# Fitting an antibody Fv to the polar loops of ThiS

How does an antibody grip a surface made largely of threonines, acidic side chains and exposed backbone? Polar groups are already well served by water, so a binder must offer accurately placed hydrogen bonds or make use of the scattered nonpolar patches between them. The target here is ThiS, a small bacterial sulfur carrier protein. Every structure and binding effect described is calculated, and none has been measured.

Target sequence: MNILLNGQPTTLPETATVLTAVEHLHGSSLAQEDTRRGIAIARNQTVIPRSTWQDTPLAEGDTLEVITAVQGG

Starting Fv: VH: QVQLKESGPGLVAPSQSLSITCTVSGFSLTSYTVNWIRQPPGKGLEWLGMIYSGGATRYNSALKSRLSITKDNSKSQVFLKMNSLQTDDTARYYCARGNSPSSNEGVFGYWGQGTLVTVSA VL: DIQMTQTTSSLSASLGDRVTISCRASHDVRNYLNWYQQKPDGTLKLLIYYTSNLQSGVPSRFSGSGSGTDYSLTISNLEQEDVATYFCQQTLYLPLTFGGGTKLEIK

Here is the predicted structure of the unmutated complex.
Amino acid sequence: MNILLNGQPTTLPETATVLTAVEHLHGSSLAQEDTRRGIAIARNQTVIPRSTWQDTPLAEGDTLEVITAVQGG
Amino acid sequence: QVQLKESGPGLVAPSQSLSITCTVSGFSLTSYTVNWIRQPPGKGLEWLGMIYSGGATRYNSALKSRLSITKDNSKSQVFLKMNSLQTDDTARYYCARGNSPSSNEGVFGYWGQGTLVTVSA
Amino acid sequence: DIQMTQTTSSLSASLGDRVTISCRASHDVRNYLNWYQQKPDGTLKLLIYYTSNLQSGVPSRFSGSGSGTDYSLTISNLEQEDVATYFCQQTLYLPLTFGGGTKLEIK
Repeated sequence: MNILLNGQPTTLPETATVLTAVEHLHGSSLAQEDTRRGIAIARNQTVIPRSTWQDTPLAEGDTLEVITAVQGG
Repeated sequence: QVQLKESGPGLVAPSQSLSITCTVSGFSLTSYTVNWIRQPPGKGLEWLGMIYSGGATRYNSALKSRLSITKDNSKSQVFLKMNSLQTDDTARYYCARGNSPSSNEGVFGYWGQGTLVTVSA
Repeated sequence: DIQMTQTTSSLSASLGDRVTISCRASHDVRNYLNWYQQKPDGTLKLLIYYTSNLQSGVPSRFSGSGSGTDYSLTISNLEQEDVATYFCQQTLYLPLTFGGGTKLEIK
């Protein structure tokens, strides 16, 4: 399945979820490190709650974007 | 030690329903996918479906109308139900865990031993 | 559905041999290709994932290669414990599909 991940064409298995794509973008550590920073993910311009990333299957042509929700400070 | 173990009825009459339980240990069902695969005697492997860590399911479209996969995270159990059994549903049924928590959902890193289900009048 | 073909259903070799098992996909699977070993008692084990990655605990005499539609599993220095049936699996498309298997025997 082909998606756009932060503007980059990316091929993922049809079993992939939003969480799969997030791990692909930054390697295995993204979900652990960025939990504290309030990272959000939009799929096709709709924000996907973090609690549902592992349960939100992706589809051919989906566009995923990382949104930085909070810049603490 | 990651372990999966299938428990099923052994013998089932045609037109009845199959229920198989996969009991897991050494990992949490909230962290990994579980897949169901079957193998008719002397034949190859057929993927039936999967349940994601959060509870979503995907099914082999050829069988989707007859299949249900559910789980109970607190009991460490995954359930396969298949309706309207016929003799060609005779097979060894396996459960298998995905190889990693966030990727490789369809890569079966750990397998149960399988349970034989015979569909016979 | 993506059809996975292992044209050799059975093969016989001697201890210490190098054997190669082939797998062809009906469509490009972009290296999303795994290999499994099934022992005669029915137990299954992952050997190789994503074409060439050796699963932890699998002996280094197993290796995988290929791309596109054509993939191979190679077993060097064949041992008695390698008597088994070997299946390829593609994971790019649903349903997940397996090859028909190649049964390996020792002469």

H: and L: mark the binder's heavy and light chains, and residues without a prefix belong to the target. Numbering runs sequentially along each chain and follows no antibody scheme.

At the outset, CDR-H2 meets target Thr15, Thr17, Gln54 and Asp55, while CDR-H3 reaches the helix bearing Leu19, Thr20 and Glu23. The light chain covers Thr11, Pro13 and Glu14. Each step modifies the incumbent, the best design so far, and is compared with it.

## Step 1: H:p.Ser102Val

H:Ser102 in CDR-H3 rests against Leu19 and Glu23. With valine there, predicted affinity is essentially unchanged, and the starting design remains the incumbent. The valine only grazes Glu23, so its added nonpolar surface appears to go unused in this pose.

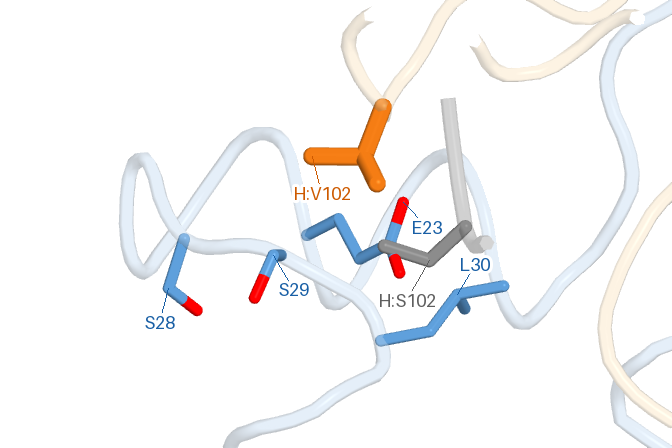
H:p.Ser102Val near target Glu23, Ser28, Ser29 and Leu30, with the old binder laid onto the new pose (old side chain gray, new one orange, target residues blue). Here and below, any dashes link polar atoms that lie close in one sampled model; some don't hold up in repeat predictions, and the text doesn't count them.

## Step 2: H:p.Ser103Phe

The next residue, H:Ser103, has no consistent target contact. The modelled interface holds level with phenylalanine, which is not retained. The ring does reach Thr20, but that contact brings no evident benefit.

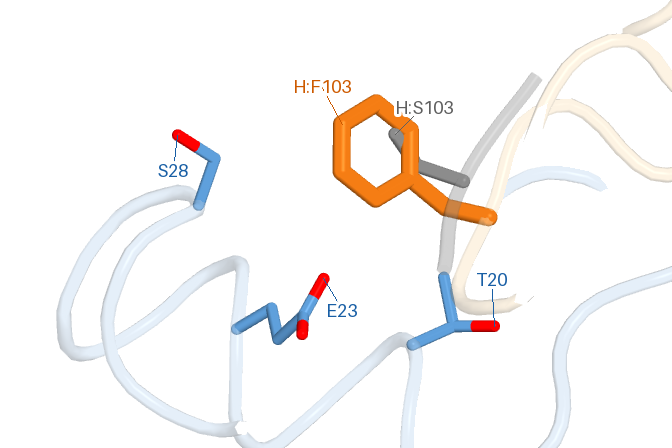
H:p.Ser103Phe with target Thr20, Glu23 and Ser28.

## Step 3: H:p.Glu105Leu

H:Glu105, also in CDR-H3, hydrogen-bonds to Thr20. Predicted affinity increases with leucine, and this design becomes the incumbent. The leucine gives up the hydrogen bond and lies against Thr15. Covering that threonine while removing a negative charge near an acidic surface is plausibly worth more than the lost bond.

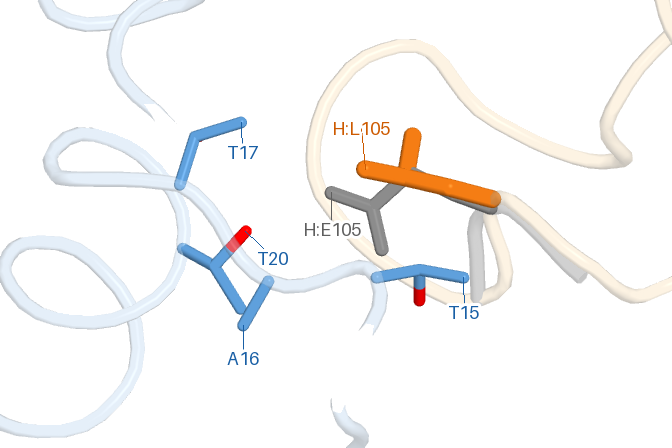
H:p.Glu105Leu with target Thr15, Ala16, Thr17 and Thr20.

## Step 4: H:p.Met50Tyr

H:Met50 in CDR-H2 also sits against Thr15. The modelled interface deteriorates sharply, and methionine stays.

Tyrosine still touches Thr15, but H:Tyr52 loses its packing there, and the backbones of H:Gly55 and H:Ala56 lose their hydrogen bonds to Asp55. A new bond from H:Ser53 to Asp55 does not compensate. The rigid ring probably displaces the loop where flexible methionine fits.

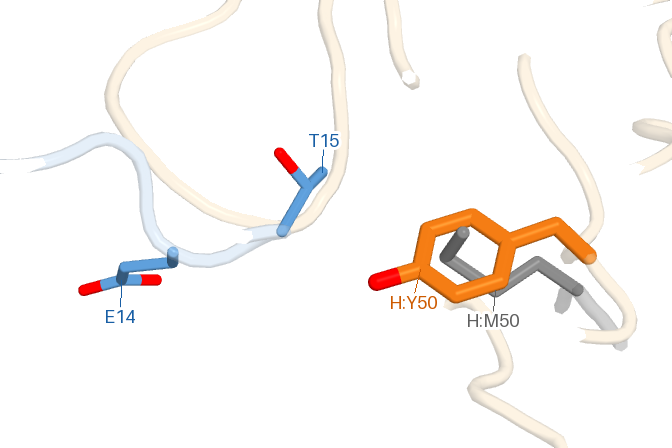
H:p.Met50Tyr with target Glu14 and Thr15.

## Step 5: H:p.Tyr52Leu

H:Tyr52 hydrogen-bonds to the Thr15 backbone and contacts Thr15, Thr17 and Pro57. Leucine decreases predicted affinity and is discarded. It touches only Asp55, apparently lacking both the reach and the hydroxyl needed to bridge the two target loops.

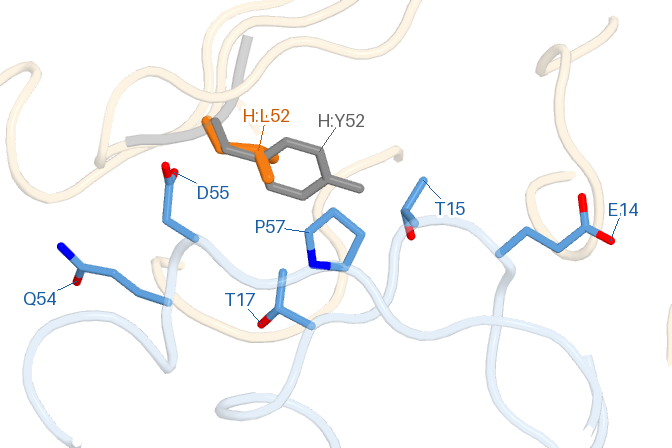
H:p.Tyr52Leu with target Glu14, Thr15, Thr17, Gln54, Asp55 and Pro57.

## Step 6: H:p.Ser53Thr and H:p.Ser102Val

H:Ser53 hydrogen-bonds to Gln54. In the incumbent, H:Ser102 touches Leu19 and bonds to Glu23, while its backbone bonds to Thr20. The modelled interface improves, and both substitutions carry forward.

H:Thr53 now leans on Gln54. H:Val102 lies against Leu19 and Glu23 and keeps the backbone bond, while H:Ser103 takes over hydrogen bonding to Glu23. The two β-branched side chains may give a closer fit. Valine alone was neutral in step 1, but that design still had H:Glu105, so the credit cannot be divided.

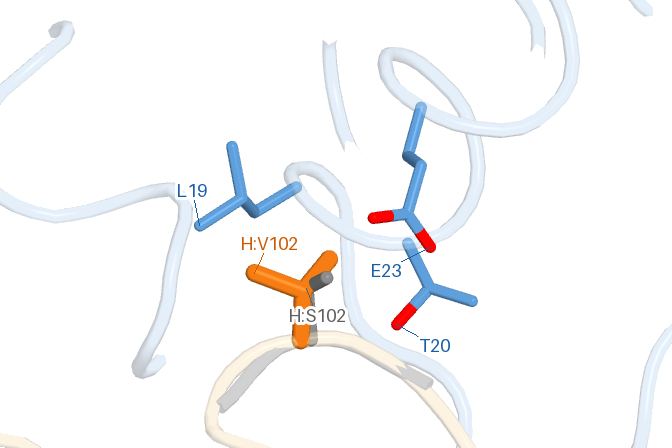
H:p.Ser102Val with target Leu19, Thr20 and Glu23.

## Step 7: L:p.Leu96Lys

L:Leu96 in CDR-L3 makes only glancing contact with Thr15. Predicted affinity decreases steeply with lysine, so the incumbent stands. Lysine is just as marginal a contact, yet H:Gly55 and H:Ala56 lose their backbone bonds to Asp55. This position usually lies near the junction of the two variable domains, where a buried charge could disturb the heavy-chain loops.

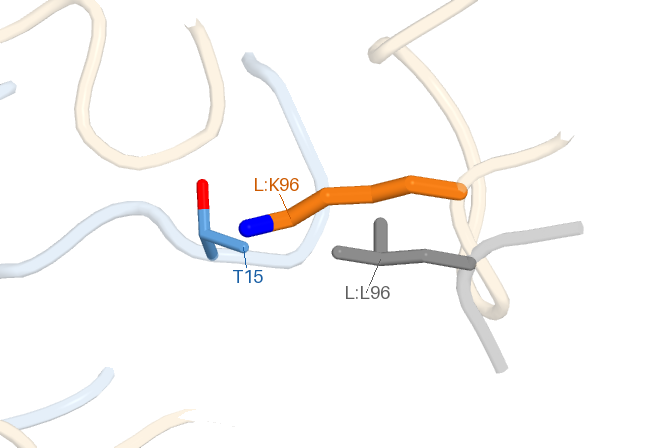
L:p.Leu96Lys with target Thr15.

## Step 8: H:p.Thr33Ala and H:p.Gly55Lys

H:Thr33 in CDR-H1 has no stable target contact, and H:Gly55 bonds to Asp55 through its backbone. Together the substitutions increase predicted affinity, giving a new incumbent.

H:Ala33 stays off the target, H:Lys55 keeps the backbone bond, and H:Tyr52 gains contact with Asp55. Lysine may suit the acidic surroundings, although no salt bridge appears, or alanine may let nearby loops settle. Neither is tested alone.

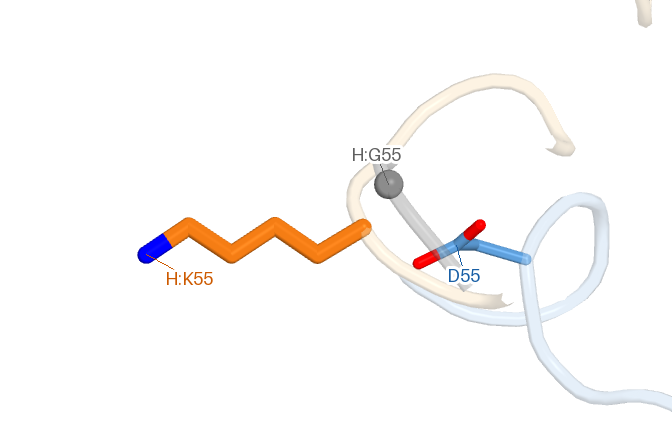
H:p.Gly55Lys with target Asp55.

## Step 9: H:p.Gly54Lys and L:p.Tyr93Arg

The H:Gly54 backbone bonds to Asp55, and L:Tyr93 in CDR-L3 lies along Glu14. The pair makes no appreciable difference to predicted affinity and is not kept.

H:Lys54 preserves the backbone bond, presses on Asp55 and adds a bond to the Ser51 backbone. L:Arg93 forms salt bridges with Glu14 and Glu60, and H:Arg58 meets Pro57. The cost of taking charged groups out of water may cancel these gains.

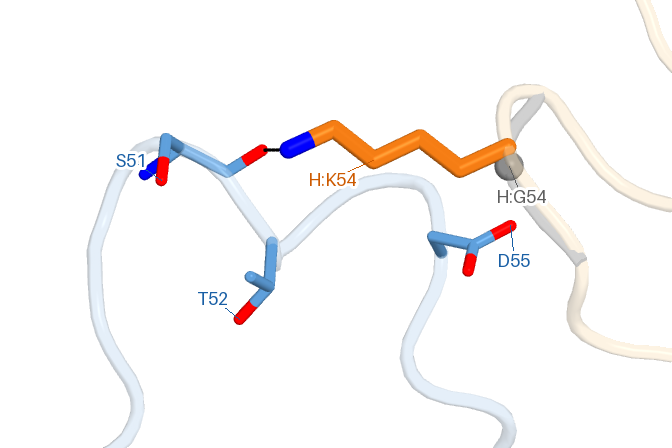
H:p.Gly54Lys with target Ser51, Thr52 and Asp55.

## Step 10: H:p.Tyr52Arg and H:p.Leu105Phe

H:Tyr52 spans Thr15, Thr17, Asp55 and Pro57, and H:Leu105 covers Thr15. The modelled interface deteriorates severely, and both substitutions are dropped.

Arginine keeps the bond to the Thr15 backbone but none of the ring's packing, while phenylalanine merely brushes Thr15, Thr17 and Gln54. H:Met50 leaves Thr15, and H:Lys55 and H:Ala56 lose their bonds to Asp55. New contacts from H:Thr53 to Asp55 and L:Leu94 to Thr15 fall short. Either substitution could have upset the fit around Thr15.

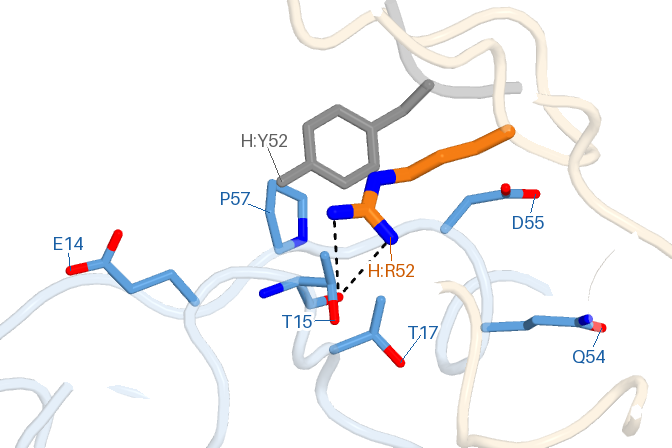
H:p.Tyr52Arg with target Glu14, Thr15, Thr17, Gln54, Asp55 and Pro57.

## Step 11: H:p.Arg58Pro and H:p.Leu105Met

H:Arg58 in CDR-H2 skims Glu14, Pro57 and Leu58, and H:Leu105 sits on Thr15. Predicted affinity decreases, leaving the incumbent in place. H:Met105 still reaches Thr15, but H:Met50 no longer does, and proline makes no lasting contact. Proline may strain the CDR-H2 hairpin, though the methionine could also be responsible.

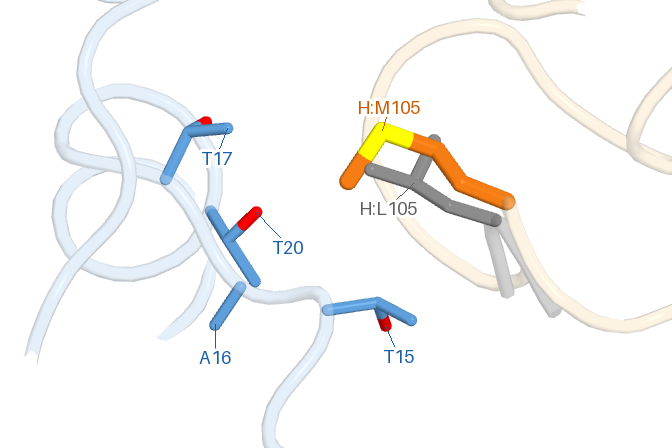
H:p.Leu105Met with target Thr15, Ala16, Thr17 and Thr20.

## Step 12: H:p.Met50Phe and L:p.Tyr93Leu

H:Met50 contacts Thr15, and L:Tyr93 contacts Glu14. Here the modelled interface deteriorates, and neither substitution is retained. Both replacements keep the same partners, so the contacts do not explain the loss. It is consistent with step 4, where a ring also replaced H:Met50, but L:Leu93 may contribute.

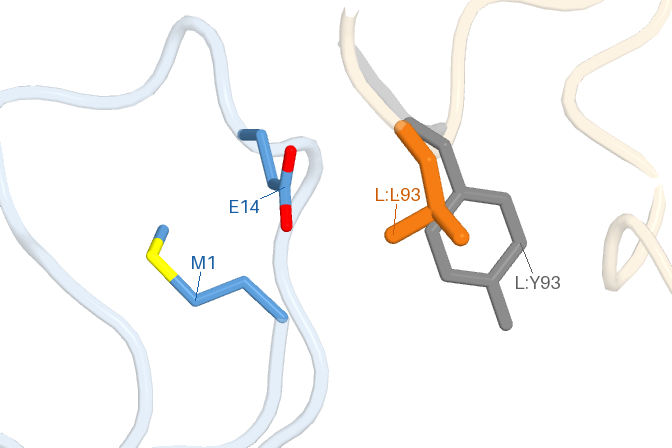
L:p.Tyr93Leu with target Met1 and Glu14.

## Step 13: H:p.Thr53Ser and H:p.Val102Ser

These substitutions reverse step 6. H:Thr53 rests on Gln54, while H:Val102 touches Leu19 and Glu23 and bonds to Thr20 through its backbone. With the serines restored, predicted affinity decreases, so threonine and valine stay.

H:Ser53 is only loosely near Gln54 and Asp55. H:Ser102 keeps its Leu19 and Thr20 contacts and bonds to Glu23, but H:Ser103 loses its bond to Glu23 and the H:Pro101 backbone loses one to Gln54. The branched pair seems to help position its neighbours.

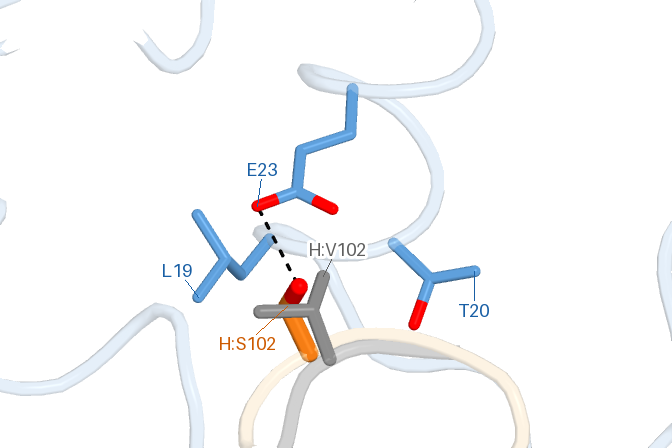
H:p.Val102Ser with target Leu19, Thr20 and Glu23.

## Step 14: H:p.Leu105Lys and L:p.Tyr93Arg

H:Leu105 lies against Thr15 and L:Tyr93 against Glu14. The modelled interface deteriorates with this pair, which is set aside. Lysine shifts to Thr17, arginine touches Glu14 without a salt bridge, and H:Ser103 releases Glu23. Since L:Arg93 was part of a neutral pair in step 9, losing the leucine is the likelier cause, though it is not isolated.

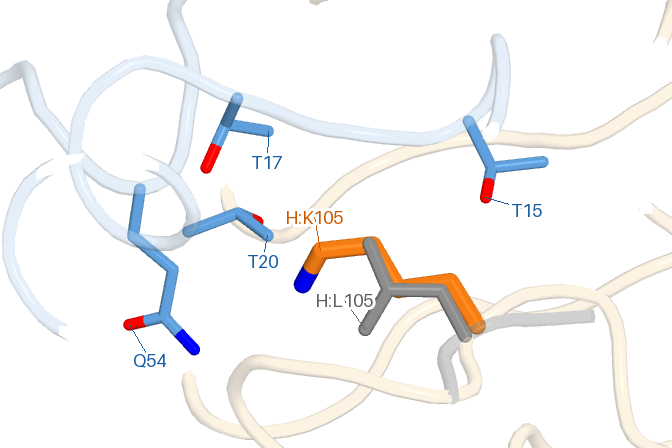
H:p.Leu105Lys with target Thr15, Thr17, Thr20 and Gln54.

## Step 15: L:p.Leu96Thr

L:Leu96 sits at the fringe of Thr15. Threonine leaves predicted affinity about where it was and is not adopted. It has no regular target contact, while L:Leu94 now reaches Thr15. This tolerance suggests that the trouble in step 7 came from lysine's charge or length.

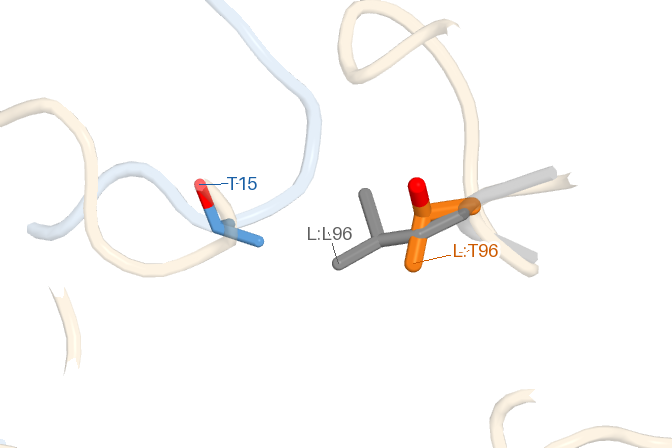
L:p.Leu96Thr with target Thr15.

## Step 16: L:p.Leu92Phe

L:Leu92 in CDR-L3 forms a backbone-to-backbone hydrogen bond with Glu14. The modelled interface is comparable with phenylalanine, and the incumbent stays. The ring adds contacts with Thr11 and Pro13, and the backbone bond persists. However, L:Arg30 loses Thr11 and H:Ser103 loses Glu23, so gains and losses may balance.

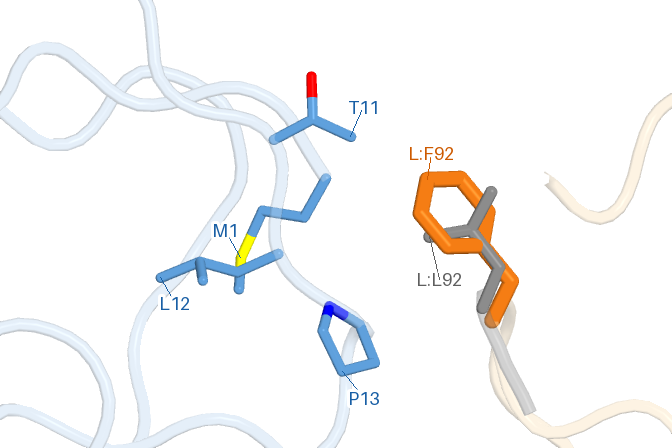
L:p.Leu92Phe with target Met1, Thr11, Leu12 and Pro13.

## The resulting design

The best design is the incumbent from step 8, carrying H:p.Thr33Ala, H:p.Ser53Thr, H:p.Gly55Lys, H:p.Ser102Val and H:p.Glu105Leu. Its interface is modelled with confidence, and its predicted affinity is far higher than that of the starting Fv.

Final Fv: VH: QVQLKESGPGLVAPSQSLSITCTVSGFSLTSYAVNWIRQPPGKGLEWLGMIYTGKATRYNSALKSRLSITKDNSKSQVFLKMNSLQTDDTARYYCARGNSPVSNLGVFGYWGQGTLVTVSA VL: DIQMTQTTSSLSASLGDRVTISCRASHDVRNYLNWYQQKPDGTLKLLIYYTSNLQSGVPSRFSGSGSGTDYSLTISNLEQEDVATYFCQQTLYLPLTFGGGTKLEIK

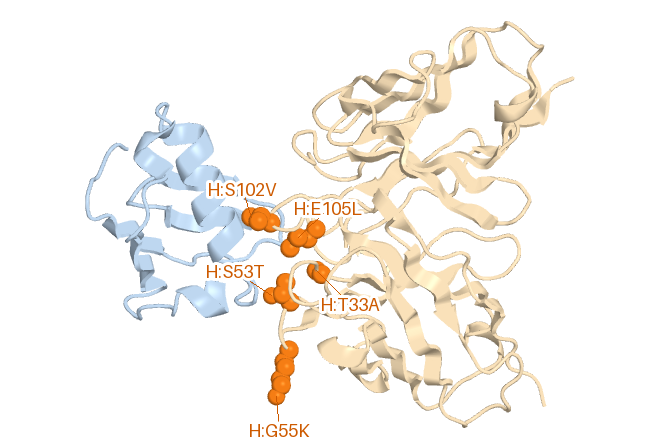
The whole final complex, with the target pale blue, the binder pale orange and side chains that differ from the start shown as orange spheres.

## What ThiS asks of a binder

The predictions favor a close, uncharged fit around target Thr15, supplied by flexible H:Met50, aliphatic H:Leu105 and H:Tyr52, whose ring and hydroxyl link the two target loops. They also favor keeping the backbone of H:Gly54, H:Lys55 and H:Ala56 directed at Asp55. The bonds from the last two positions vanish in every severe loss.

Small β-branched residues, H:Thr53 at Gln54 and H:Val102 at the helix, are favored as a pair, as are H:Ala33 and H:Lys55. On the light chain, L:Leu92 and L:Leu94 hold Glu14 through their backbones, with L:Tyr93 alongside.

The models argue against a ring replacing H:Met50, removal of H:Tyr52, and lysine replacing L:Leu96. Proline in place of H:Arg58 and replacements of H:Leu105 are also suspect, though seen only in pairs. Extra aromatic contacts and salt bridges at the rim bring no predicted gain in the designs tried, so the fit around Thr15 and Asp55 comes first.